# Nanobody mutations at the interface with an Amycolatopsis DUF6193 protein

The nanobody covers a patch of β-strands and flanking loops on its target, a DUF6193 family natural product biosynthesis protein from an unclassified Amycolatopsis. This surface mixes aliphatic side chains and tryptophans with polar and charged groups. All structures and binding outcomes described here are computational predictions, and none is an experimental measurement.

Target sequence: MVLYPEVEAAGTLLAAFRDVLGPDVHLEEMPAWPGRNVVARGRDRSVDTVLGSEKRVFLLQFWARRIHYASGQTADLAAAAGAARDWVAGATPDAMRAAWPFARFGDWADACERGEGVEYMWQQYFAYRDRAPQLVPLRRFIELAMAEPRLRSRYPFTSHGTLGLRPAAEPSPSLGVWVTPGRDGGFRVRGPDREEVRVPDAEAAVARVVSLIG

Starting nanobody sequence: QVQLQESGGGLVQAGGSLRLSCATSTHISSDYAIAWFRQAPGKEREFVAVLIVEADIKDYANSVKNRFTISRDNAKNTVYLQMNSLKPEDTAVYYCAAGNKAYFLRGFEDDFNWGQGTQVTVSS

Structure prediction before any mutation:
Amino acid sequence: MVLYPEVEAAGTLLAAFRDVLGPDVHLEEMPAWPGRNVVARGRDRSVDTVLGSEKRVFLLQFWARRIHYASGQTADLAAAAGAARDWVAGATPDAMRAAWPFARFGDWADACERGEGVEYMWQQYFAYRDRAPQLVPLRRFIELAMAEPRLRSRYPFTSHGTLGLRPAAEPSPSLGVWVTPGRDGGFRVRGPDREEVRVPDAEAAVARVVSLIG
Amino acid sequence: QVQLQESGGGLVQAGGSLRLSCATSTHISSDYAIAWFRQAPGKEREFVAVLIVEADIKDYANSVKNRFTISRDNAKNTVYLQMNSLKPEDTAVYYCAAGNKAYFLRGFEDDFNWGQGTQVTVSS
């Protein structure tokens, strides 16, 4: 069975989007996945759409100024194209939620629209520091880091109990600083040159991280 | 930081099959893409297959399409690459990588967490 008969008829997903939208929306392809992706692009916004391989789905990723705002999926080509058009034309997260509920614009999107993505992530880490298993060992570090302007201005991320920092909400390389809770209440702090030191507590870990990022 | 460990590589004759595993240290959420890449000696690393966990979206490099299948087992936190009809050209170190799905679509997989790799050798 053909999953995307309208895409086959048009030749590519981009051509299928063009058929729905007409000539007024800038459409391009990413180099990978030829024929199976389309990017709608505006001044500082874009929407990436790709086709699912095993079932009919259009997966959309919504971007503004290099920040990822939302994801969405739909089986309806016209809905995918319409949501992409509206976003690149400047629709607010509220307008997107109202018109295109499959596009999951949540609290992150609202925070990013206000320029508060870093603050949002620290608040999330703080809110879950006593409940999330990967954050509980970092609880005291999180509390102290949020009191330190030089750390709370950096975007936190964790993987499997290790905390890292990057400069901003925009995706970018890590600052190269990694904080891992150890046994006995101490921490291991790894710097950009891969040097790792053990420190006795969260206060020392914060001081070490500040010294490494400067 | 998600830790990844590949296994299942080895030596196989042309036409044979192997299944690679990528075990992750944590649950694979809908925010993730998990991808396989490979690198032969003296060549650049190339994309092989991806699973975008949201909606179970899969894609493959043209060179492996219809021969390789990516799949997952959520209970075991493991992603698999089933490789059938293997050719000598498939000889490479195979890596799994994991990160946010939106950034994979944009080609930002350098920021992903990468496994250490597993060697696959296909003899003629």
């Amino acid at each position: 069975m053909v999953l995307y008969p309208e895409v086959e008829a048009a030749g590519t997903l981009l051509a299928a989007f063009r058929d729905v939208l007409g000539p007024d929306v800038h459409l391009e392809e990413m180099p990978a996945w030829p024929g199976r992706n389309v990017v709608a692009r505006g001044r500082d916004r874009s929407v990436d759409t790709v086709l699912g391989s095993e079932k009919r789905v259009f997966l959309l990723q919504f971007w503004a100024r290099r920040i990822h705002y939302a994801s969405g999926q739909t089986a309806d080509l016209a809905a995918a194209a319409g949501a992409a058009r509206d976003w690149v034309a400047g629709a607010t997260p509220d307008a997107m939620r109202a018109a295109w509920p499959f596009a999951r614009f949540g609290d992150w999107a609202d925070a990013c629209e206000r320029g508060e993505g870093v603050e949002y992530m620290w608040q999330q880490y703080f809110a879950y520091r006593d409940r999330a298993p990967q954050l509980v060992p970092l609880r005291r570090f999180i509390e102290l880091a949020m009191a330190e302007p030089r750390l709370r201005s950096r975007y936190p991320f964790t993987s499997h109990g290790t905390l890292g920092l990057r400069p901003a909400a925009e995706p970018s390389p890590s600052l190269g600083v990694w904080v891992t809770p150890g046994r006995d209440g101490g921490f291991r702090v790894r710097g950009p040159d891969r040097e790792e030191v053990r420190v006795p507590d969260a206060e020392a870990a914060v001081a070490r991280v500040v010294s490494l990022i400067g | 930081q998600v830790q990844l460990q590949e296994s299942g590589g080895g030596l196989v004759q042309a036409g044979g099959s192997l299944r690679l595993s990528c075990a992750t240290s944590t649950h694979i959420s809908s925010d993730y893409a998990i991808a396989w890449f490979r690198q032969a000696p003296g060549k650049e690393r190339e994309f092989v297959a991806v699973l975008i966990v949201e909606a179970d979206i899969k894609d493959y490099a043209n060179s492996v399409k219809n021969r390789f299948t990516i799949s997952r087992d959520n209970a075991k936190n493991t992603v698999y690459l089933q490789m059938n009809s293997l050719k000598p050209e498939d000889t490479a170190v195979y890596y799994c990588a994991a990160g946010n799905k939106a950034y994979f679509l944009r080609g930002f997989e350098d920021d992903f967490n990468w496994g250490q790799g597993t060697q696959v050798t296909v003899s003629s």

The starting binder engages mainly through two loops, CDR2 and CDR3. In CDR2, I52, A55 and I57 together cover target G52, V57 and L59. In CDR3, A102 through R106 lie across a region that includes target W33, D48, V50, Q61 and W63. Each round makes one mutation in the parent, the best design so far, and is judged against it.

## 1. L105I

The CDR3 mutation L105I is predicted to improve binding. Leucine rests on target W33, V50 and Q61; isoleucine keeps V50 and Q61 but exchanges W33 for M30. The two side chains match in size and are both hydrophobic, so branching nearer the backbone probably fits this patch better. The mutant becomes the parent.

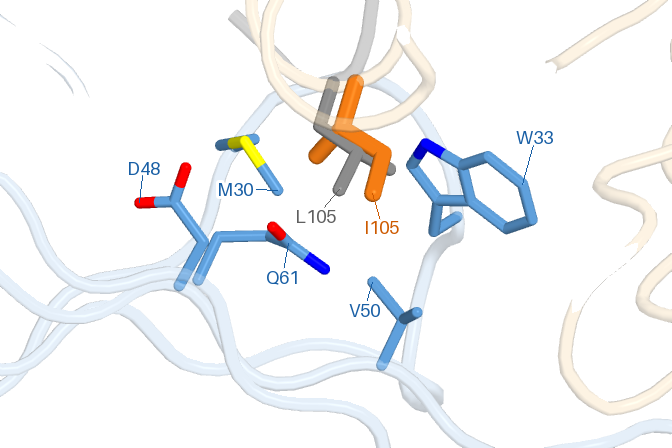
L105I near target M30, W33, V50 and Q61, with the old side chain gray, the new one orange and target residues blue. Each close-up shows one of several predicted models, with close polar atoms joined by dashes; a bond that most other predictions lack is treated as absent in the text.

## 2. I57S

I57S, in CDR2, ranks far worse than the parent. Isoleucine lies against target W33, G52 and L59, whereas the serine variant cannot be placed reliably, leaving its contacts unknown. A small polar side chain plausibly removes a hydrophobic anchor. I57 stays.

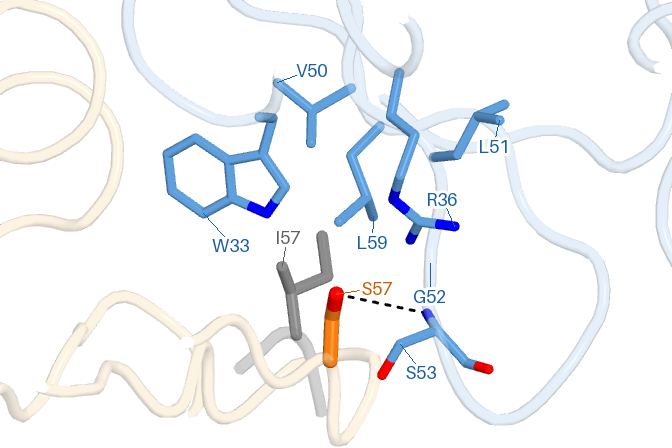
I57S with target W33, G52, S53 and L59.

## 3. I52V

With I52V in CDR2, the nanobody is less likely to bind, by the model. Isoleucine reaches target W33 and L59, but valine, one carbon shorter, only grazes L59. New contacts from binder K101 to target S71 and from binder I105 to target W33 apparently do not make up for the lost packing. The parent is kept.

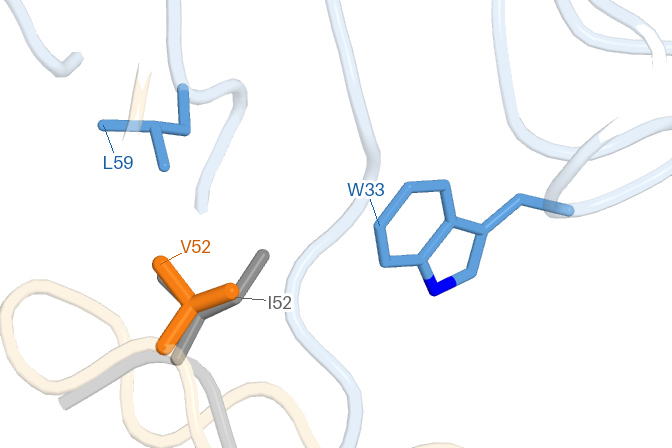
I52V beside target W33 and L59.

## 4. A55T

The CDR2 mutation A55T is computed to be unfavorable and is dropped. Alanine sits against target V57, while threonine meets Q73 instead. Binder I52 also loses target W33, and binder E54 loses target L59, suggesting that the larger, branched residue disturbs its neighbors in the loop.

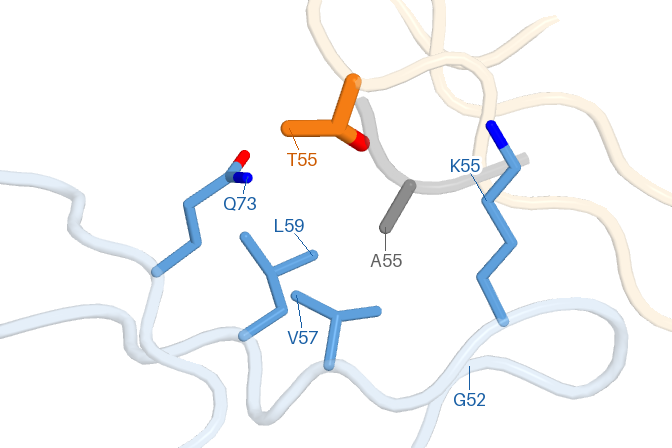
A55T with target V57, L59 and Q73.

## 5. A55N

At the same position, A55N is predicted to be strongly deleterious. Asparagine preserves the contact with target V57 and adds a hydrogen bond to Q73, while binder Y103 loses target P171. These contacts do not account for so large a penalty, although the position may have little room for a larger residue. Alanine is retained.

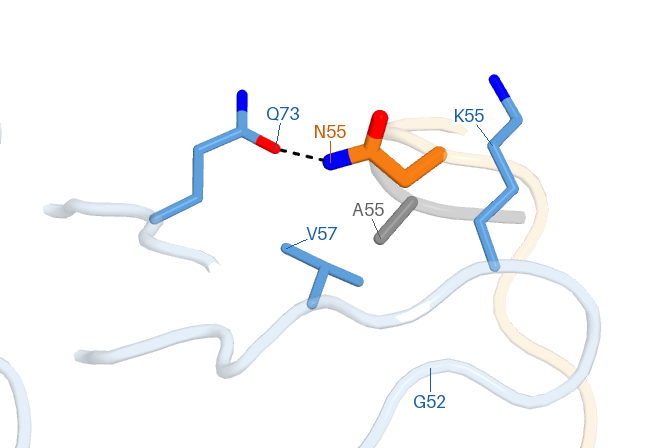
A55N among target K55, V57 and Q73.

## 6. I105F

Placing an aromatic ring in CDR3 through I105F is predicted to impair binding. Phenylalanine keeps target V50 and Q61 and adds W33 and L59, but gives up M30; binder I52 also loses target W33. The ring touches more of the target yet seems to fit less well than the compact isoleucine, which remains.

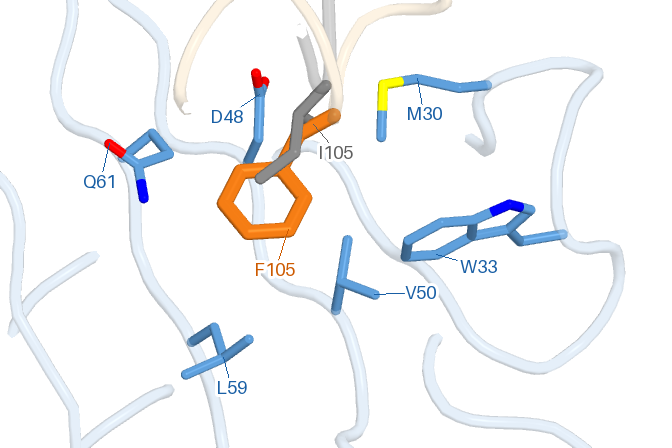
I105F with target M30, W33, V50, L59 and Q61.

## 7. I57N

I57N ranks worse and is not carried forward. Asparagine still contacts target G52 and L59 and forms hydrogen bonds to the backbone and side chain of S53, but binder positions 57 and 52 both lose target W33. Together with the serine result, this suggests that polar contacts are a poor substitute for hydrophobic bulk here.

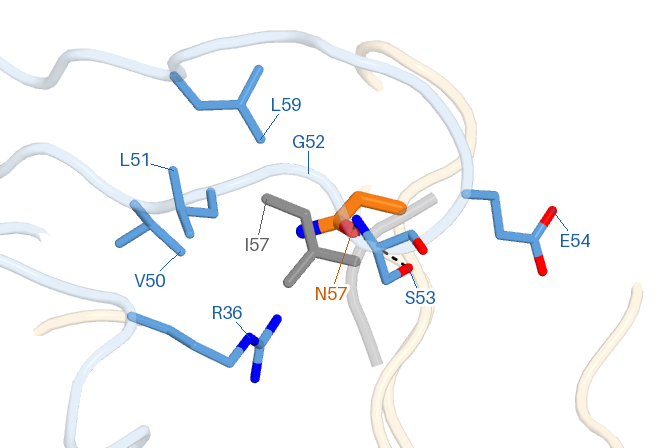
I57N beside target G52, S53 and L59.

## 8. A55G

Removing a methyl group with A55G is predicted to be neutral, and the parent stands. Glycine gives up the contact with target V57 and only brushes K55 and Q73. Because glycine is tolerated while threonine and asparagine are not, small size appears to matter more than alanine's own packing.

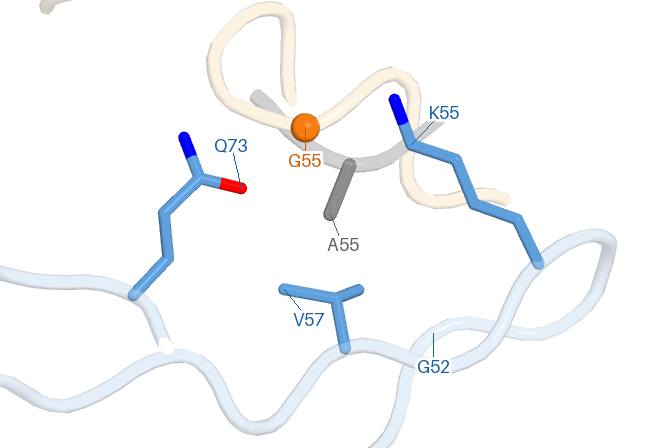
A55G with target K55, V57 and Q73.

## 9. Y103D

The CDR3 mutation Y103D leaves the ranking about the same. Tyrosine lies against target W63 and P171, whereas aspartate makes only marginal contact with W63. Binder R106 also ceases to sit near the like-charged target R41, which might offset the lost packing. The parent keeps Y103.

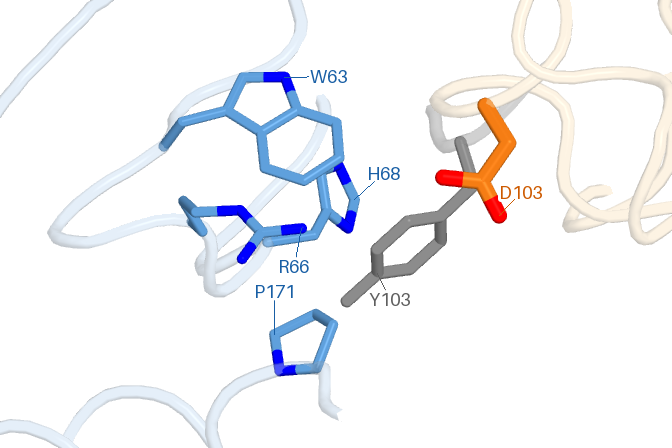
Y103D near target W63, R66, H68 and P171.

## 10. K58T

K58T, in CDR2, is computed to be neither favorable nor unfavorable and is not adopted. Lysine lies against target E54, forms a salt bridge with it and has a backbone hydrogen bond to target S53; threonine merely skims R36 and S53. The salt bridge therefore seems to contribute little, as is common when water competes for charged groups.

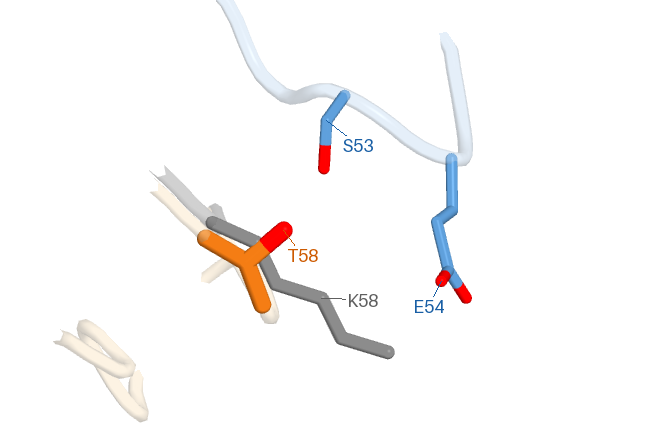
K58T beside target S53 and E54.

## 11. I105Y

By the model, I105Y makes the nanobody far less likely to bind. Tyrosine contacts target W33 and V50 but loses M30 and Q61. Binder framework residue F47 gains target W33, while binder I52, E54 and Y103 lose target W33, L59 and P171, respectively. As with phenylalanine, the ring probably disrupts the fit, and its hydroxyl may be costly to bury. I105 is kept.

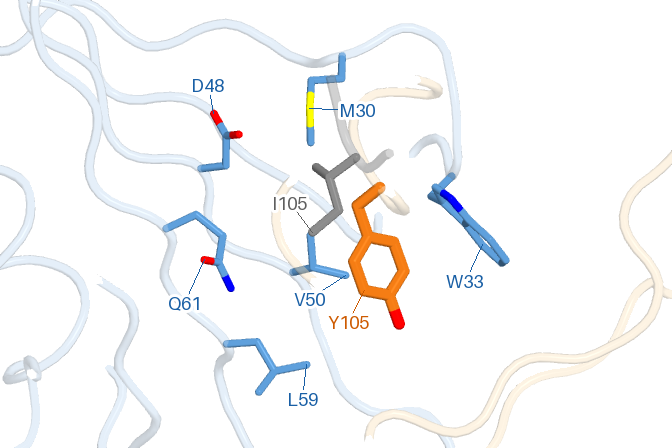
I105Y among target M30, W33, V50 and Q61.

## 12. R106H

In CDR3, R106H is predicted to be deleterious. Arginine forms a salt bridge with target D48, hydrogen-bonds to S46 and lies against W63, despite the nearby positive charge of target R41. Histidine keeps W63 and hydrogen-bonds to D48, but loses the salt bridge and the S46 bond. Shorter and mostly uncharged, it likely cannot fill arginine's role, and R106 stays.

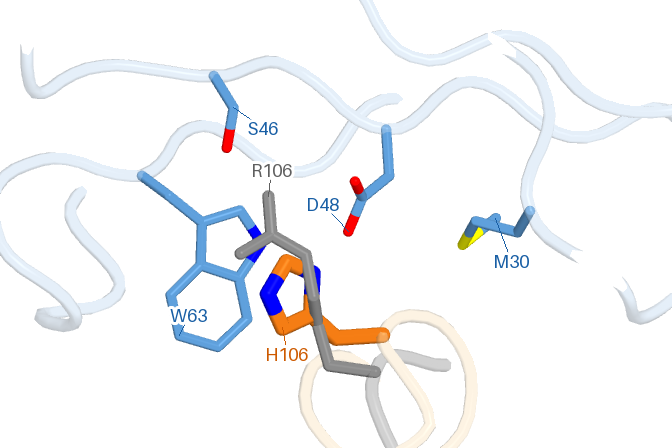
R106H with target S46, D48 and W63.

## 13. D59E

Lengthening an acidic CDR2 side chain with D59E is computed to be favorable. In the parent, aspartate only rests on target W33, without the salt bridge to R36 seen in the starting design. Glutamate keeps W33, forms that bridge and hydrogen-bonds to the backbone and side chain of target S53, while binder K58 loses its bond to S53. The extra methylene apparently brings the carboxylate within reach of both polar partners. This design becomes the parent.

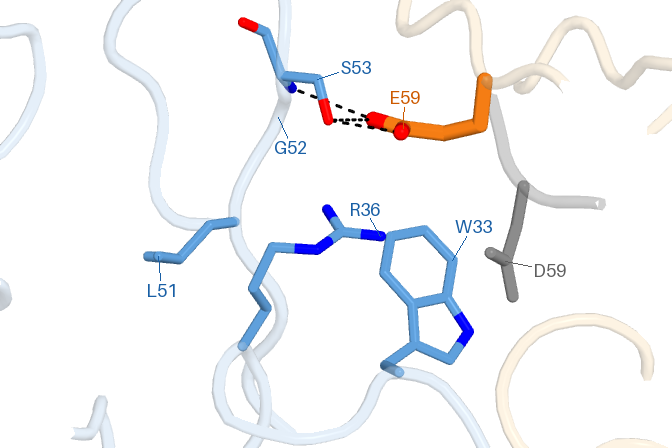
D59E near target W33, R36 and S53.

## 14. S30T

S30T, in CDR1, ranks level with the new parent. Neither serine nor threonine makes a persistent contact with the target, so the added methyl group presumably has little to act on. S30 is retained.

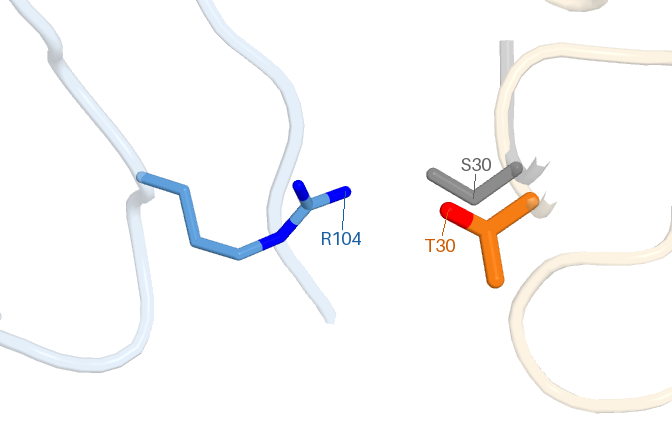
S30T with target R104.

## 15. Y103T

Y103T is predicted to impair binding and is discarded. Threonine loses tyrosine's packing against target W63 and P171, keeping only a glancing contact with W63. Aspartate loses the same packing without penalty in the earlier parent, so loss of the ring alone does not explain this result.

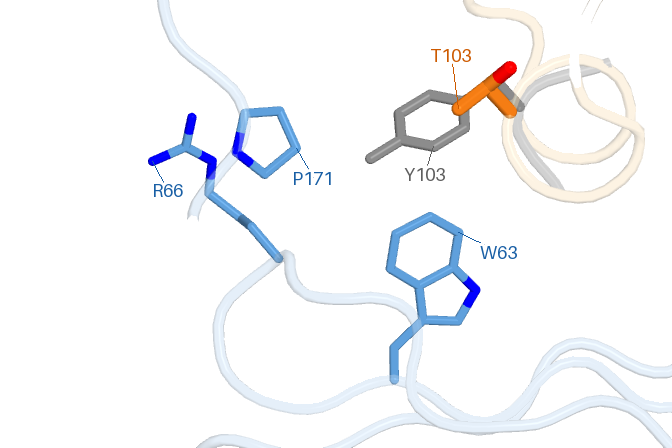
Y103T beside target W63, R66 and P171.

## 16. F108Y

With F108Y, the nanobody is about as likely to bind as the parent, by the model. Although this position lies in CDR3, neither ring engages the target consistently, which probably explains why the hydroxyl makes little difference. The parent is unchanged.

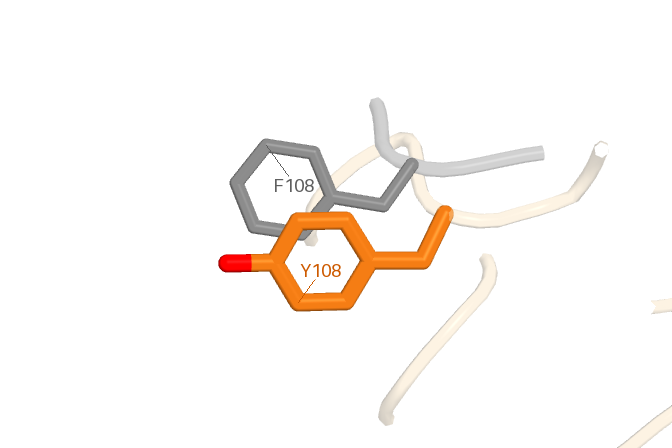
F108Y, with no target residue close enough to be drawn.

## 17. G107M

The CDR3 mutation G107M is computed to be highly unfavorable. Glycine has no lasting target contact, and methionine only grazes target A32, yet CDR2 contacts shift. Binder E59 loses its hydrogen bonds to target S53, binder A55 loses a backbone bond to target K55, and binder D56 approaches the like-charged target E54, although binder K58 regains its links to target S53 and E54. Glycine may permit a CDR3 shape that seats the whole interface, and it is retained.

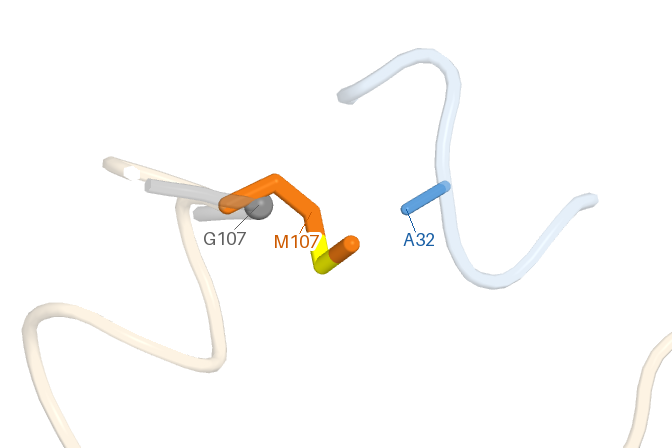
G107M beside target A32.

## The best design and what the target favors

The best design carries L105I and D59E. It ranks far better than the starting nanobody, and its interface is predicted with confidence.

Final sequence: QVQLQESGGGLVQAGGSLRLSCATSTHISSDYAIAWFRQAPGKEREFVAVLIVEADIKEYANSVKNRFTISRDNAKNTVYLQMNSLKPEDTAVYYCAAGNKAYFIRGFEDDFNWGQGTQVTVSS

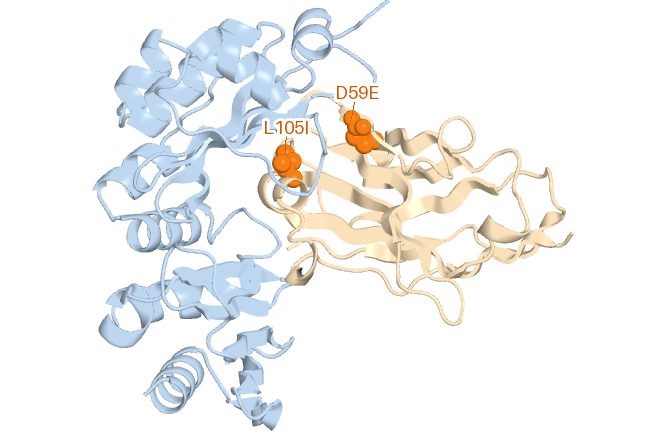
The final complex, with the target pale blue, the binder pale orange and the mutated side chains I105 and E59 as orange spheres.

The predictions favor branched aliphatic side chains on the hydrophobic patches: binder I105 against target M30, V50 and Q61, binder I57 against target G52, V57 and L59, and binder I52 against target W33. Around these they favor long, charged side chains, with binder E59 reaching target R36 and S53, and binder R106 reaching target D48 and S46. Binder A102 and Y103 cover target W63, although the first is untested and the evidence for the second is mixed.

They also favor alanine or glycine at binder position 55 and glycine at 107, while the mutations tried at 30, 58 and 108 make little difference. The changes they disfavor are aromatic rings at 105, polar residues at 57, shorter side chains at 52 or 106, threonine at 103 and added bulk at 55 or 107, even where these create new contacts.